Client: How does a binder grip a helical surface where leucine, valine and methionine lie among charged side chains? It has to cover the greasy parts while leaving each charge a partner or access to water. My target is a DUF465 domain-containing protein from Microvirga, and my binder is a nanobody.

Target sequence: MTVQALGRTSSTEAESSYTGPLELQPLMKSLQSILKQIDDEYERERDHLMRTLPEASVKDRALAMLKSRYLERRENYVRELSALLGHP

Starting nanobody: QVQLQESGGGLVQAGGSLRLSCAASGRTSGIVWTGWYRQAPGKEREFVATIVRIGIKVYADSVKGRFTISRDNAKNTVYLQMNSLKPEDTAVYYCAAAAIDPDDDDDDYEEFIIYWGQGTQVTVSS

Structure prediction before any mutation:
């Protein structure tokens, strides 16, 4: 196993075959769908905590931690989507 | 329906440790948080700690740094590790979980039920 090619790898290089917007559409749509899923999961979990945690201070702390985690996760996916659109 | 089974309570000297367990059974996929509350004689029930479905943990200020909540998803069990116990930690400890009501009407509105265990006594002697 040549993992000086680190991680056992296929020798296929899909990333180097960028050709244009039409070939990016399926991947771009997949990443946009993942971003929507991230947003929907955050809103669902936020609603669940808002409605079920009885103590206001506990609720506020839980919601703040949830929002922080969501923003970090979302930023990672936005960065990845921007890279696929050809931004350096 | 969700059923909660607590264990691990008992008598311990100040400075000691106990671990409480809360095993959940039934429709556990609808649980949105599991946590611990406690009630000393003559006092109102108070929040101790909670762990939400996505892993966020929140603690009451009075136990922060001494108590740790954790979850084993394979066993549907939530734990409360209690260290550096003090006589003021003496109480009945209740496991609680909020879950989606299985009898909910289908009108685009989720309803939740809070389920409670029977409680386990923790007594910390000085």
């Amino acid at each position: 196993m040549t993992v000086q090619a680190l991680g056992r790898t296929s020798s296929t290089e899909a990333e180097s075959s960028y050709t244009g917007p039409l070939e990016l559409q399926p991947l771009m749509k997949s990443l946009q769908s993942i971003l929507k899923q991230i947003d929907d999961e955050y809103e669902r979990e936020r609603d669940h905590l808002m409605r079920t945690l009885p103590e206001a201070s506990v609720k506020d702390r839980a919601l703040a931690m949830l929002k922080s985690r969501y923003l970090e996760r979302r930023e990672n996916y936005v960065r990845e989507l921007s890279a696929l659109l050809g931004h350096p | 329906q969700v059923q909660l089974q607590e264990s691990g309570g008992g008598l311990v000297q100040a400075g000691g440790s106990l671990r409480l367990s809360c095993a959940a059974s039934g429709r556990t996929s609808g649980i949105v948080w599991t946590g611990w509350y406690r009630q000393a004689p003559g006092k109102e029930r108070e929040f101790v700690a909670t762990i939400v479905r996505i892993g966020i943990k929140v603690y009451a200020d009075s136990v922060k740094g001494r108590f740790t909540i954790s979850r084993d998803n394979a066993k549907n069990t939530v734990y409360l590790q209690m260290n550096s116990l003090k006589p003021e930690d003496t109480a009945v400890y209740y496991c609680a979980a909020a879950a989606i009501d299985p009898d909910d009407d289908d009108d685009d509105y989720e309803e939740f039920i809070i389920y409670w265990g029977q409680g386990t006594q923790v007594t910390v002697s000085s």

Consultant: The structures and binding changes all come from computer prediction, not from laboratory measurement. Residues are numbered sequentially along each chain, without an antibody scheme.

Client: Take glutamate in place of Tyr59, in the binder's CDR2 loop. The tyrosine's backbone hydrogen-bonds to target Arg61.

Consultant: Predicted binding is essentially unchanged, so the starting design remains the current lead. Glutamate makes the same backbone bond, which probably explains why the side chain matters little.

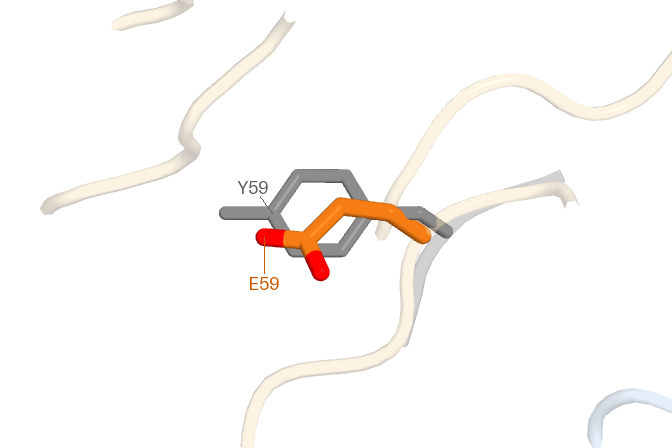
Glutamate (orange) in place of Tyr59 (gray), with no target residue, blue in other close-ups, near enough to draw. Only one of the repeated predictions is pictured each time, with dashes for its possible hydrogen bonds; the text follows the consensus of the predictions, so the two can differ.

Client: What about arginine in place of Trp33? This CDR1 tryptophan hydrogen-bonds to target Thr52 and rests against Thr52 and Leu53.

Consultant: That mutant is predicted to bind far more weakly, and it has no reliable placement on the target. Arginine can donate hydrogen bonds, but its flexible, charged chain is probably a poor substitute for a broad ring.

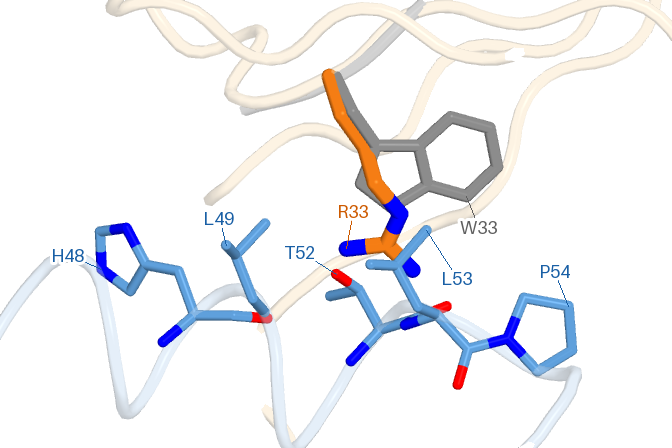
Arginine in place of Trp33, overlaid on the earlier pose near target Thr52 and Leu53.

Client: And tyrosine in place of Trp33, against the same two residues?

Consultant: It is computed to be strongly unfavorable, again without a dependable pose. An aromatic ring alone seems insufficient; the site may need tryptophan's size and the position of its hydrogen-bond donor.

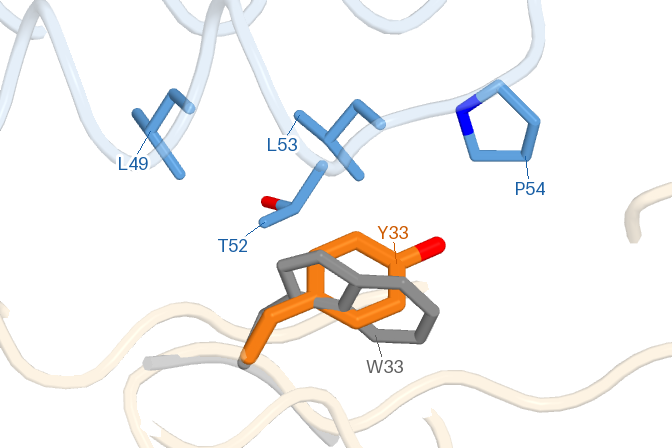
Tyrosine in place of Trp33, overlaid on the earlier pose near target Leu49, Thr52 and Leu53.

Client: Suppose CDR2 has arginine in place of Ile54 and aspartate in place of Tyr59. Ile54 touches target Glu45 and Leu66 and has a backbone bond to Arg69; Tyr59 has its bond to Arg61.

Consultant: The pair is predicted to bind much more weakly, with no trustworthy pose. Arginine might be repelled by target Arg69, but the loss cannot be assigned to either substitution alone.

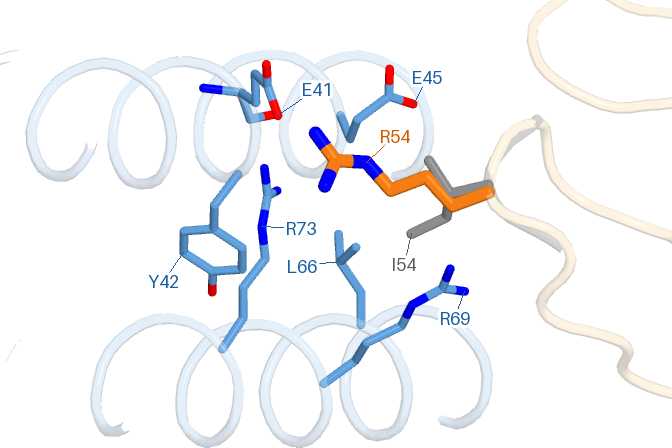
Arginine in place of Ile54, overlaid on the earlier pose near target Glu45, Leu66 and Arg69.

Client: Ile56, also in CDR2, lies against target Met65 and Leu66. How does phenylalanine in place of Ile56 fare?

Consultant: This substitution is computed to be unfavorable, and its contacts are uncertain. The patch is hydrophobic, but a rigid ring may be the wrong shape for it.

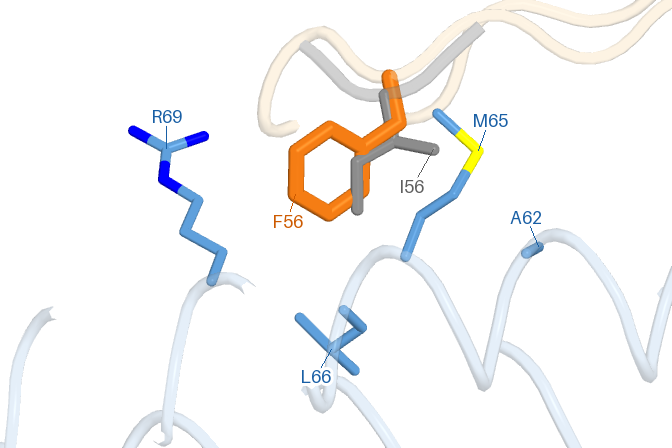
Phenylalanine in place of Ile56, beside target Met65 and Leu66.

Client: In CDR3, consider glycine in place of Tyr109 with alanine in place of Glu110. Tyr109 leans on target Arg51 and hydrogen-bonds to it. Glu110 bonds to target His48 and, through its backbone, to Arg51.

Consultant: The computed effect is neutral, and neither is carried forward. Gly109 has no consistent contact, while Ala110 keeps only the backbone bond. The two original side chains apparently add little net benefit here.

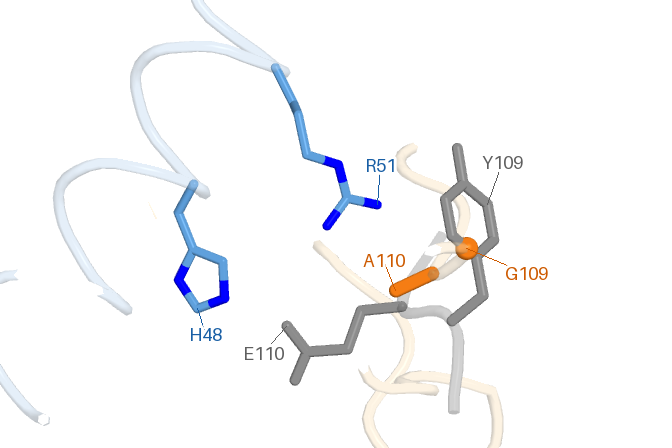
Glycine in place of Tyr109 and alanine in place of Glu110, with target His48 and Arg51.

Client: What does valine in place of Ile56 do at the target's Met65 and Leu66 patch?

Consultant: The mutant is predicted to bind more weakly, and no clear pose emerges. Valine keeps the branching but is one carbon shorter, so it may not reach the patch as well.

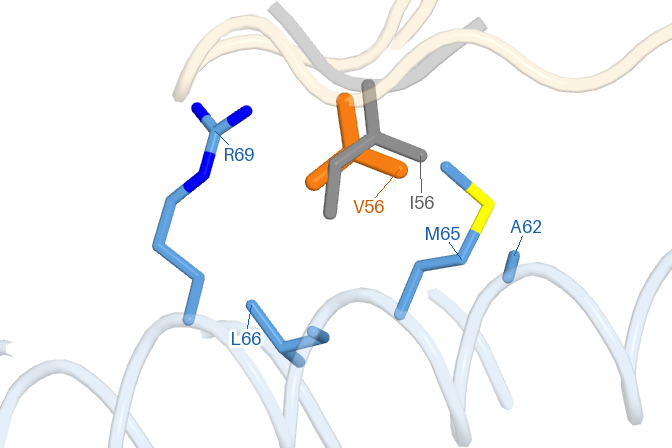
Valine in place of Ile56, near target Ala62, Met65 and Leu66.

Client: And glycine in place of Ile56, at that same patch?

Consultant: That is computed to be very unfavorable, with the docking unresolved. Removing the side chain presumably gives up the hydrophobic contact and may loosen the loop.

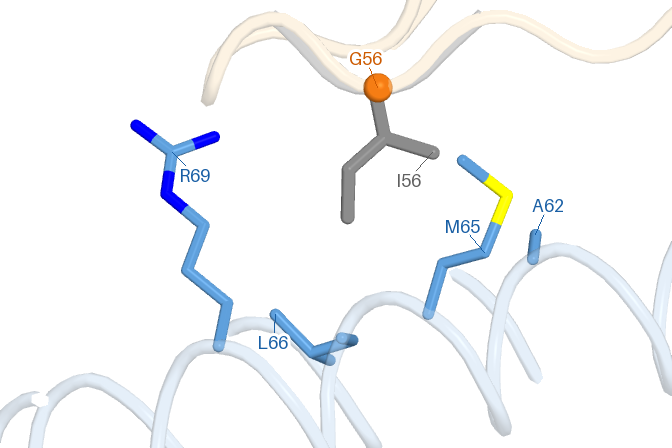
Glycine in place of Ile56, overlaid on the earlier pose near target Met65 and Leu66.

Client: How about leucine in place of Ile56, facing those residues with an isomer?

Consultant: It is predicted to bind more weakly, and its placement is also uncertain. Since leucine matches isoleucine in size and greasiness, these mutants together suggest that exact shape matters here.

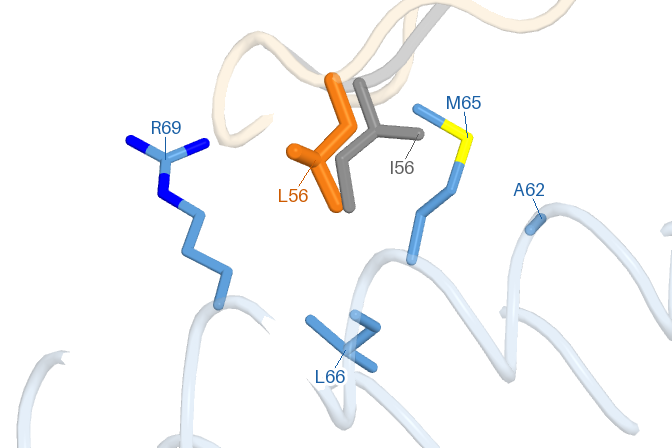
Leucine in place of Ile56, near target Met65, Leu66 and Arg69.

Client: Take valine in place of Ile54, where isoleucine meets target Glu45 and Leu66 and makes the backbone bond to Arg69.

Consultant: This mutant is predicted to bind more tightly and becomes the current lead. Val54 keeps only the Glu45 contact in this model. Elsewhere, binder Glu110 gains a salt bridge to target Arg51 but also nears the like-charged Asp47. A smaller residue may let the binder settle differently, though the contacts give no clear explanation.

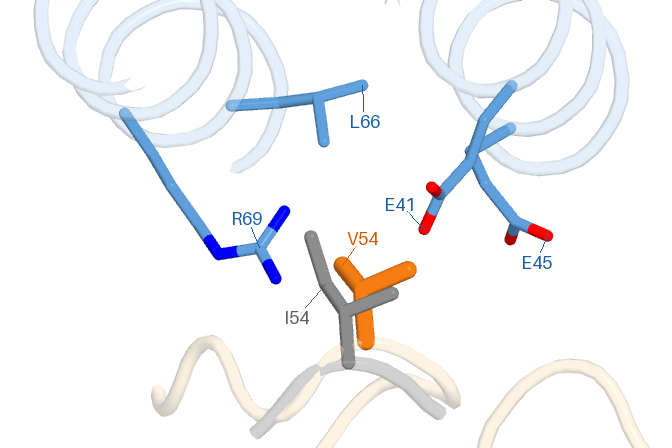
Valine in place of Ile54, with target Glu45, Leu66 and Arg69.

Client: Phe112 in CDR3 sits against target Arg51 and Thr52. What happens with arginine in place of Phe112?

Consultant: Against the Val54 lead, it is computed to be unfavorable. Arg112 still touches both residues and adds a hydrogen bond to the backbone of Arg51. Losing the ring and putting a positive charge beside another arginine probably costs more than that bond returns.

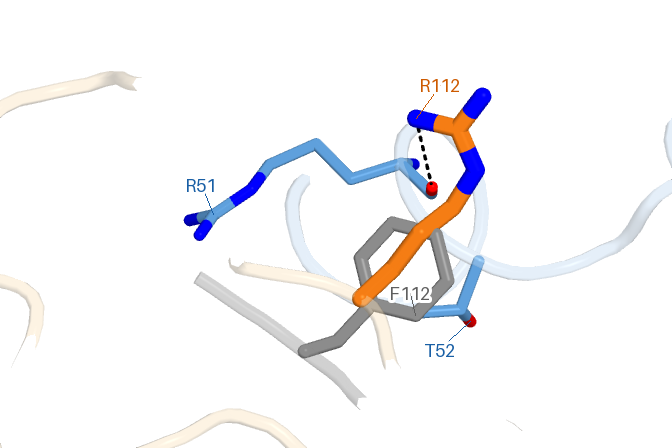
Arginine in place of Phe112, beside target Arg51 and Thr52.

Client: And valine in place of Ala98, a CDR3 residue touching target Thr52?

Consultant: The mutant is predicted to bind far more weakly and finds no convincing pose. There may be room for little more than a methyl group there.

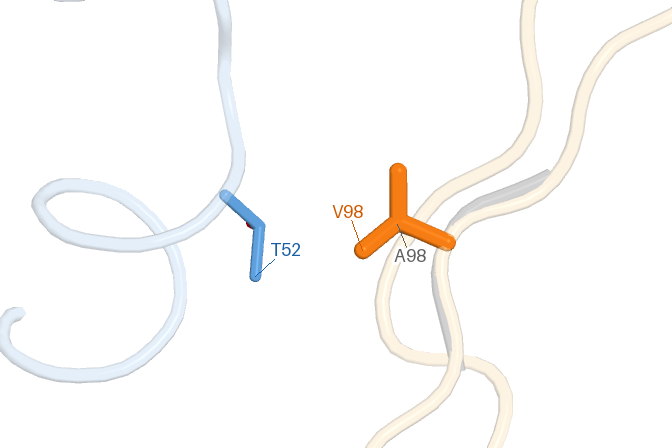
Valine in place of Ala98, overlaid on the earlier pose near target Thr52.

Client: Consider isoleucine in place of Val32 with aspartate in place of Tyr109. Val32, in CDR1, contacts target His48 and Thr52, while Tyr109 only grazes Arg51 in the current lead.

Consultant: Together they are computed to be favorable, and both join Val54 in the current lead. Ile32 rests on His48, and Asp109 still only grazes Arg51. Binder Phe112 gains contact with His48, while Glu110 loses its salt bridge. Better packing around the histidine or negative charge near Arg51 could help, but neither substitution is isolated.

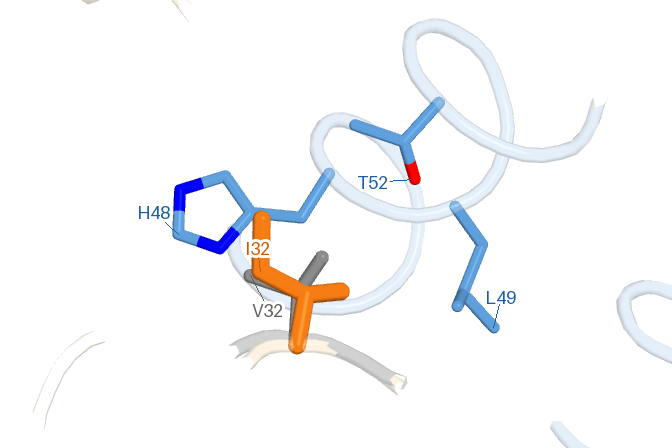
Isoleucine in place of Val32, with target His48, Leu49 and Thr52.

Client: What of serine in place of Thr50 with tyrosine in place of Ile56, both in CDR2? Thr50 scarcely reaches target Val58, and Ile56 now contacts Met65, Leu66 and Arg69.

Consultant: This mutant is predicted to bind much more weakly, with no reliable structure for the complex. That fits the apparent preference for isoleucine at position 56, although serine may contribute.

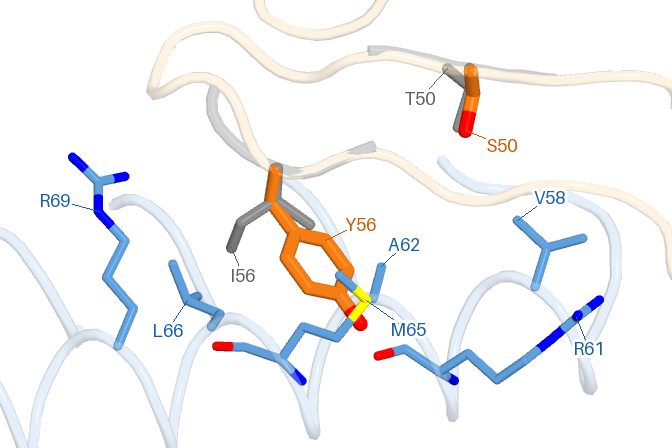
Serine in place of Thr50 and tyrosine in place of Ile56, overlaid on the earlier pose near target Val58, Met65 and Leu66.

Client: How does leucine in place of Ala98 do against target Thr52?

Consultant: It is computed to be strongly unfavorable, and the binder cannot be placed with confidence. As with valine, crowding is the likely cause.

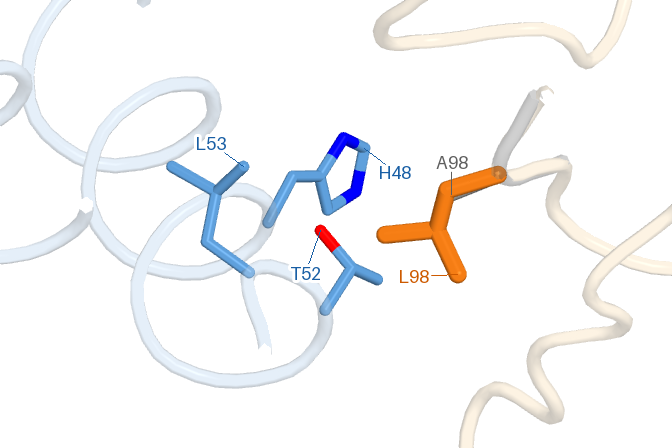
Leucine in place of Ala98, overlaid on the earlier pose near target His48, Thr52 and Leu53.

Client: Suppose we take phenylalanine in place of Val54 and valine in place of Phe112. Val54 now touches target Glu45 and Arg69; Phe112 covers His48, Arg51 and Thr52.

Consultant: The combination is predicted to bind far more weakly, leaving the new contacts unknown. It may overfill one site and underfill the other, but the effects cannot be separated.

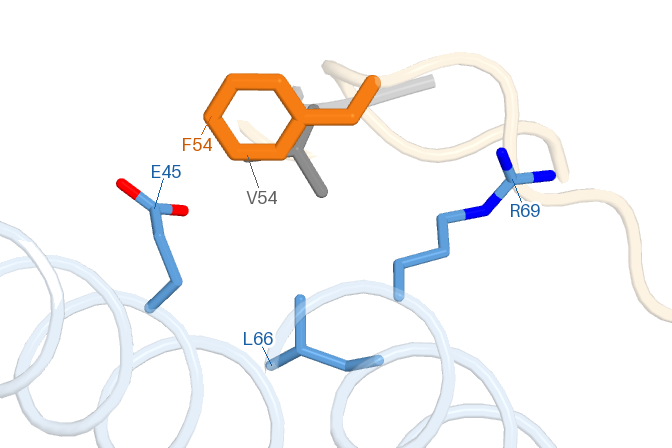
Phenylalanine in place of Val54, near target Glu45, Leu66 and Arg69.

Client: And proline in place of Phe112 alone, where the ring spans target His48, Arg51 and Thr52?

Consultant: That is computed to be highly unfavorable. Pro112 reaches only Thr52. The lost coverage probably matters, and proline may also distort the loop.

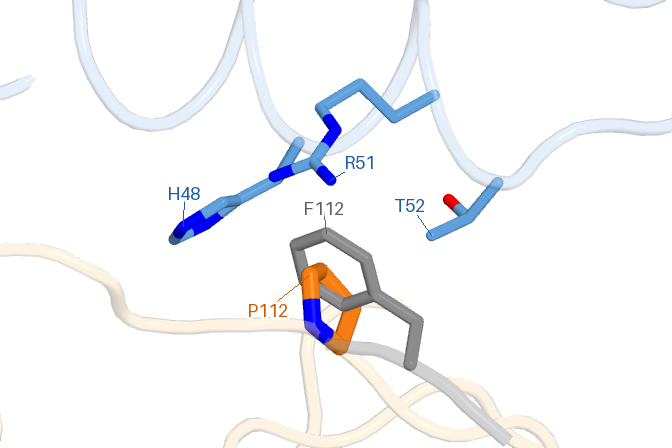
Proline in place of Phe112, with target His48, Arg51 and Thr52.

Client: Ile114 in CDR3 just brushes target Thr52. What about glutamate in place of Ile114?

Consultant: The mutant is predicted to bind more tightly, so Glu114 enters the current lead. It too hardly meets Thr52, but binder Ile100 now lies against target His48. The benefit may be indirect, through a shift in the loop.

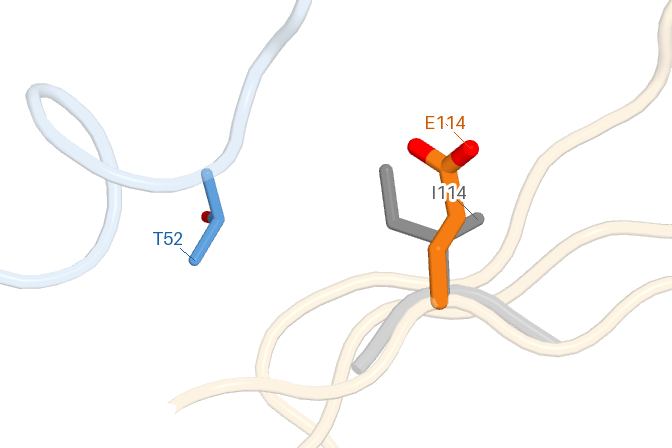
Glutamate in place of Ile114, near target Thr52.

Client: Take aspartate in place of Val58 in the binder's CDR2. That valine nestles against the target's own Val58, Arg61 and Ala62.

Consultant: It is predicted to bind much more weakly, with no settled pose. Despite the nearby arginine, burying a carboxylate against valine and alanine is probably costly.

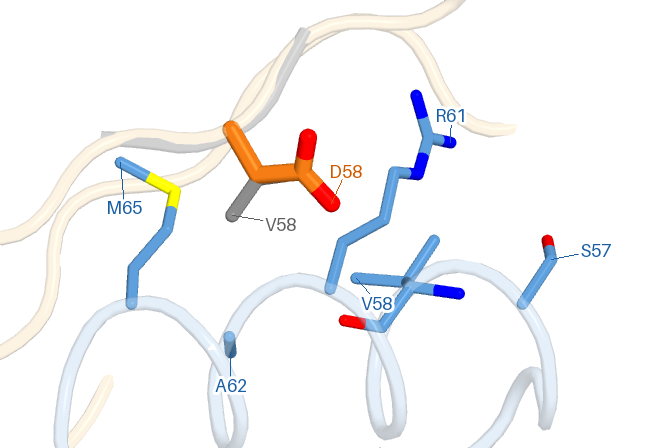
Aspartate in place of binder Val58, overlaid on the earlier pose near target Val58, Arg61 and Ala62.

Client: Which design comes out best overall?

Consultant: The one carrying Ile32, Val54, Asp109 and Glu114. It is predicted to bind far more tightly than the start, with moderate confidence in its modelled interface.

Its sequence: QVQLQESGGGLVQAGGSLRLSCAASGRTSGIIWTGWYRQAPGKEREFVATIVRVGIKVYADSVKGRFTISRDNAKNTVYLQMNSLKPEDTAVYYCAAAAIDPDDDDDDDEEFIEYWGQGTQVTVSS

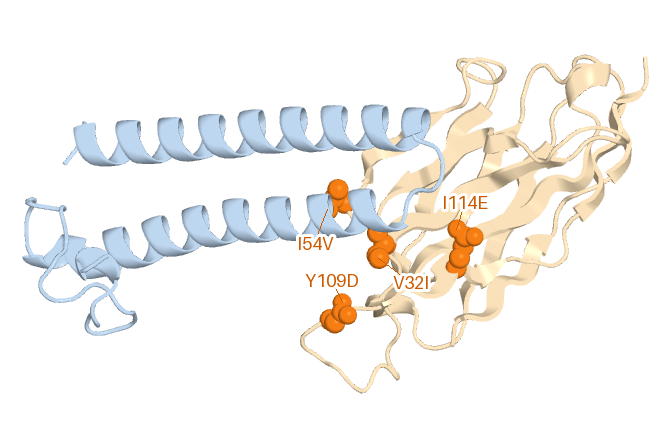
The whole final complex, with the target pale blue, the binder pale orange and side chains that differ from the start as orange spheres.

Client: So what does this target want from a binder?

Consultant: The predictions favor closely fitted side chains over two neighboring areas. Around target His48, Arg51, Thr52 and Leu53, they favor the binder's large Trp33 and Phe112 rings alongside a small Ala98. Along the target helix from Val58 to Arg69, they favor isoleucine at binder position 56 and a nonpolar valine at 58, with a compact valine at 54 reaching toward target Glu45.

Modelled salt bridges join binder Arg53 to target Glu45 and binder Asp61 to target Arg61, though no mutant tests them. Acidic residues suit the CDR3 fringe: Glu114 is favored as a single substitution, while Asp109 is assessed only together with Ile32.

The predictions argue against enlarging Ala98, reshaping Ile56, replacing the rings at 33 and 112, or putting aspartate at binder position 58, even with an opposite charge close by.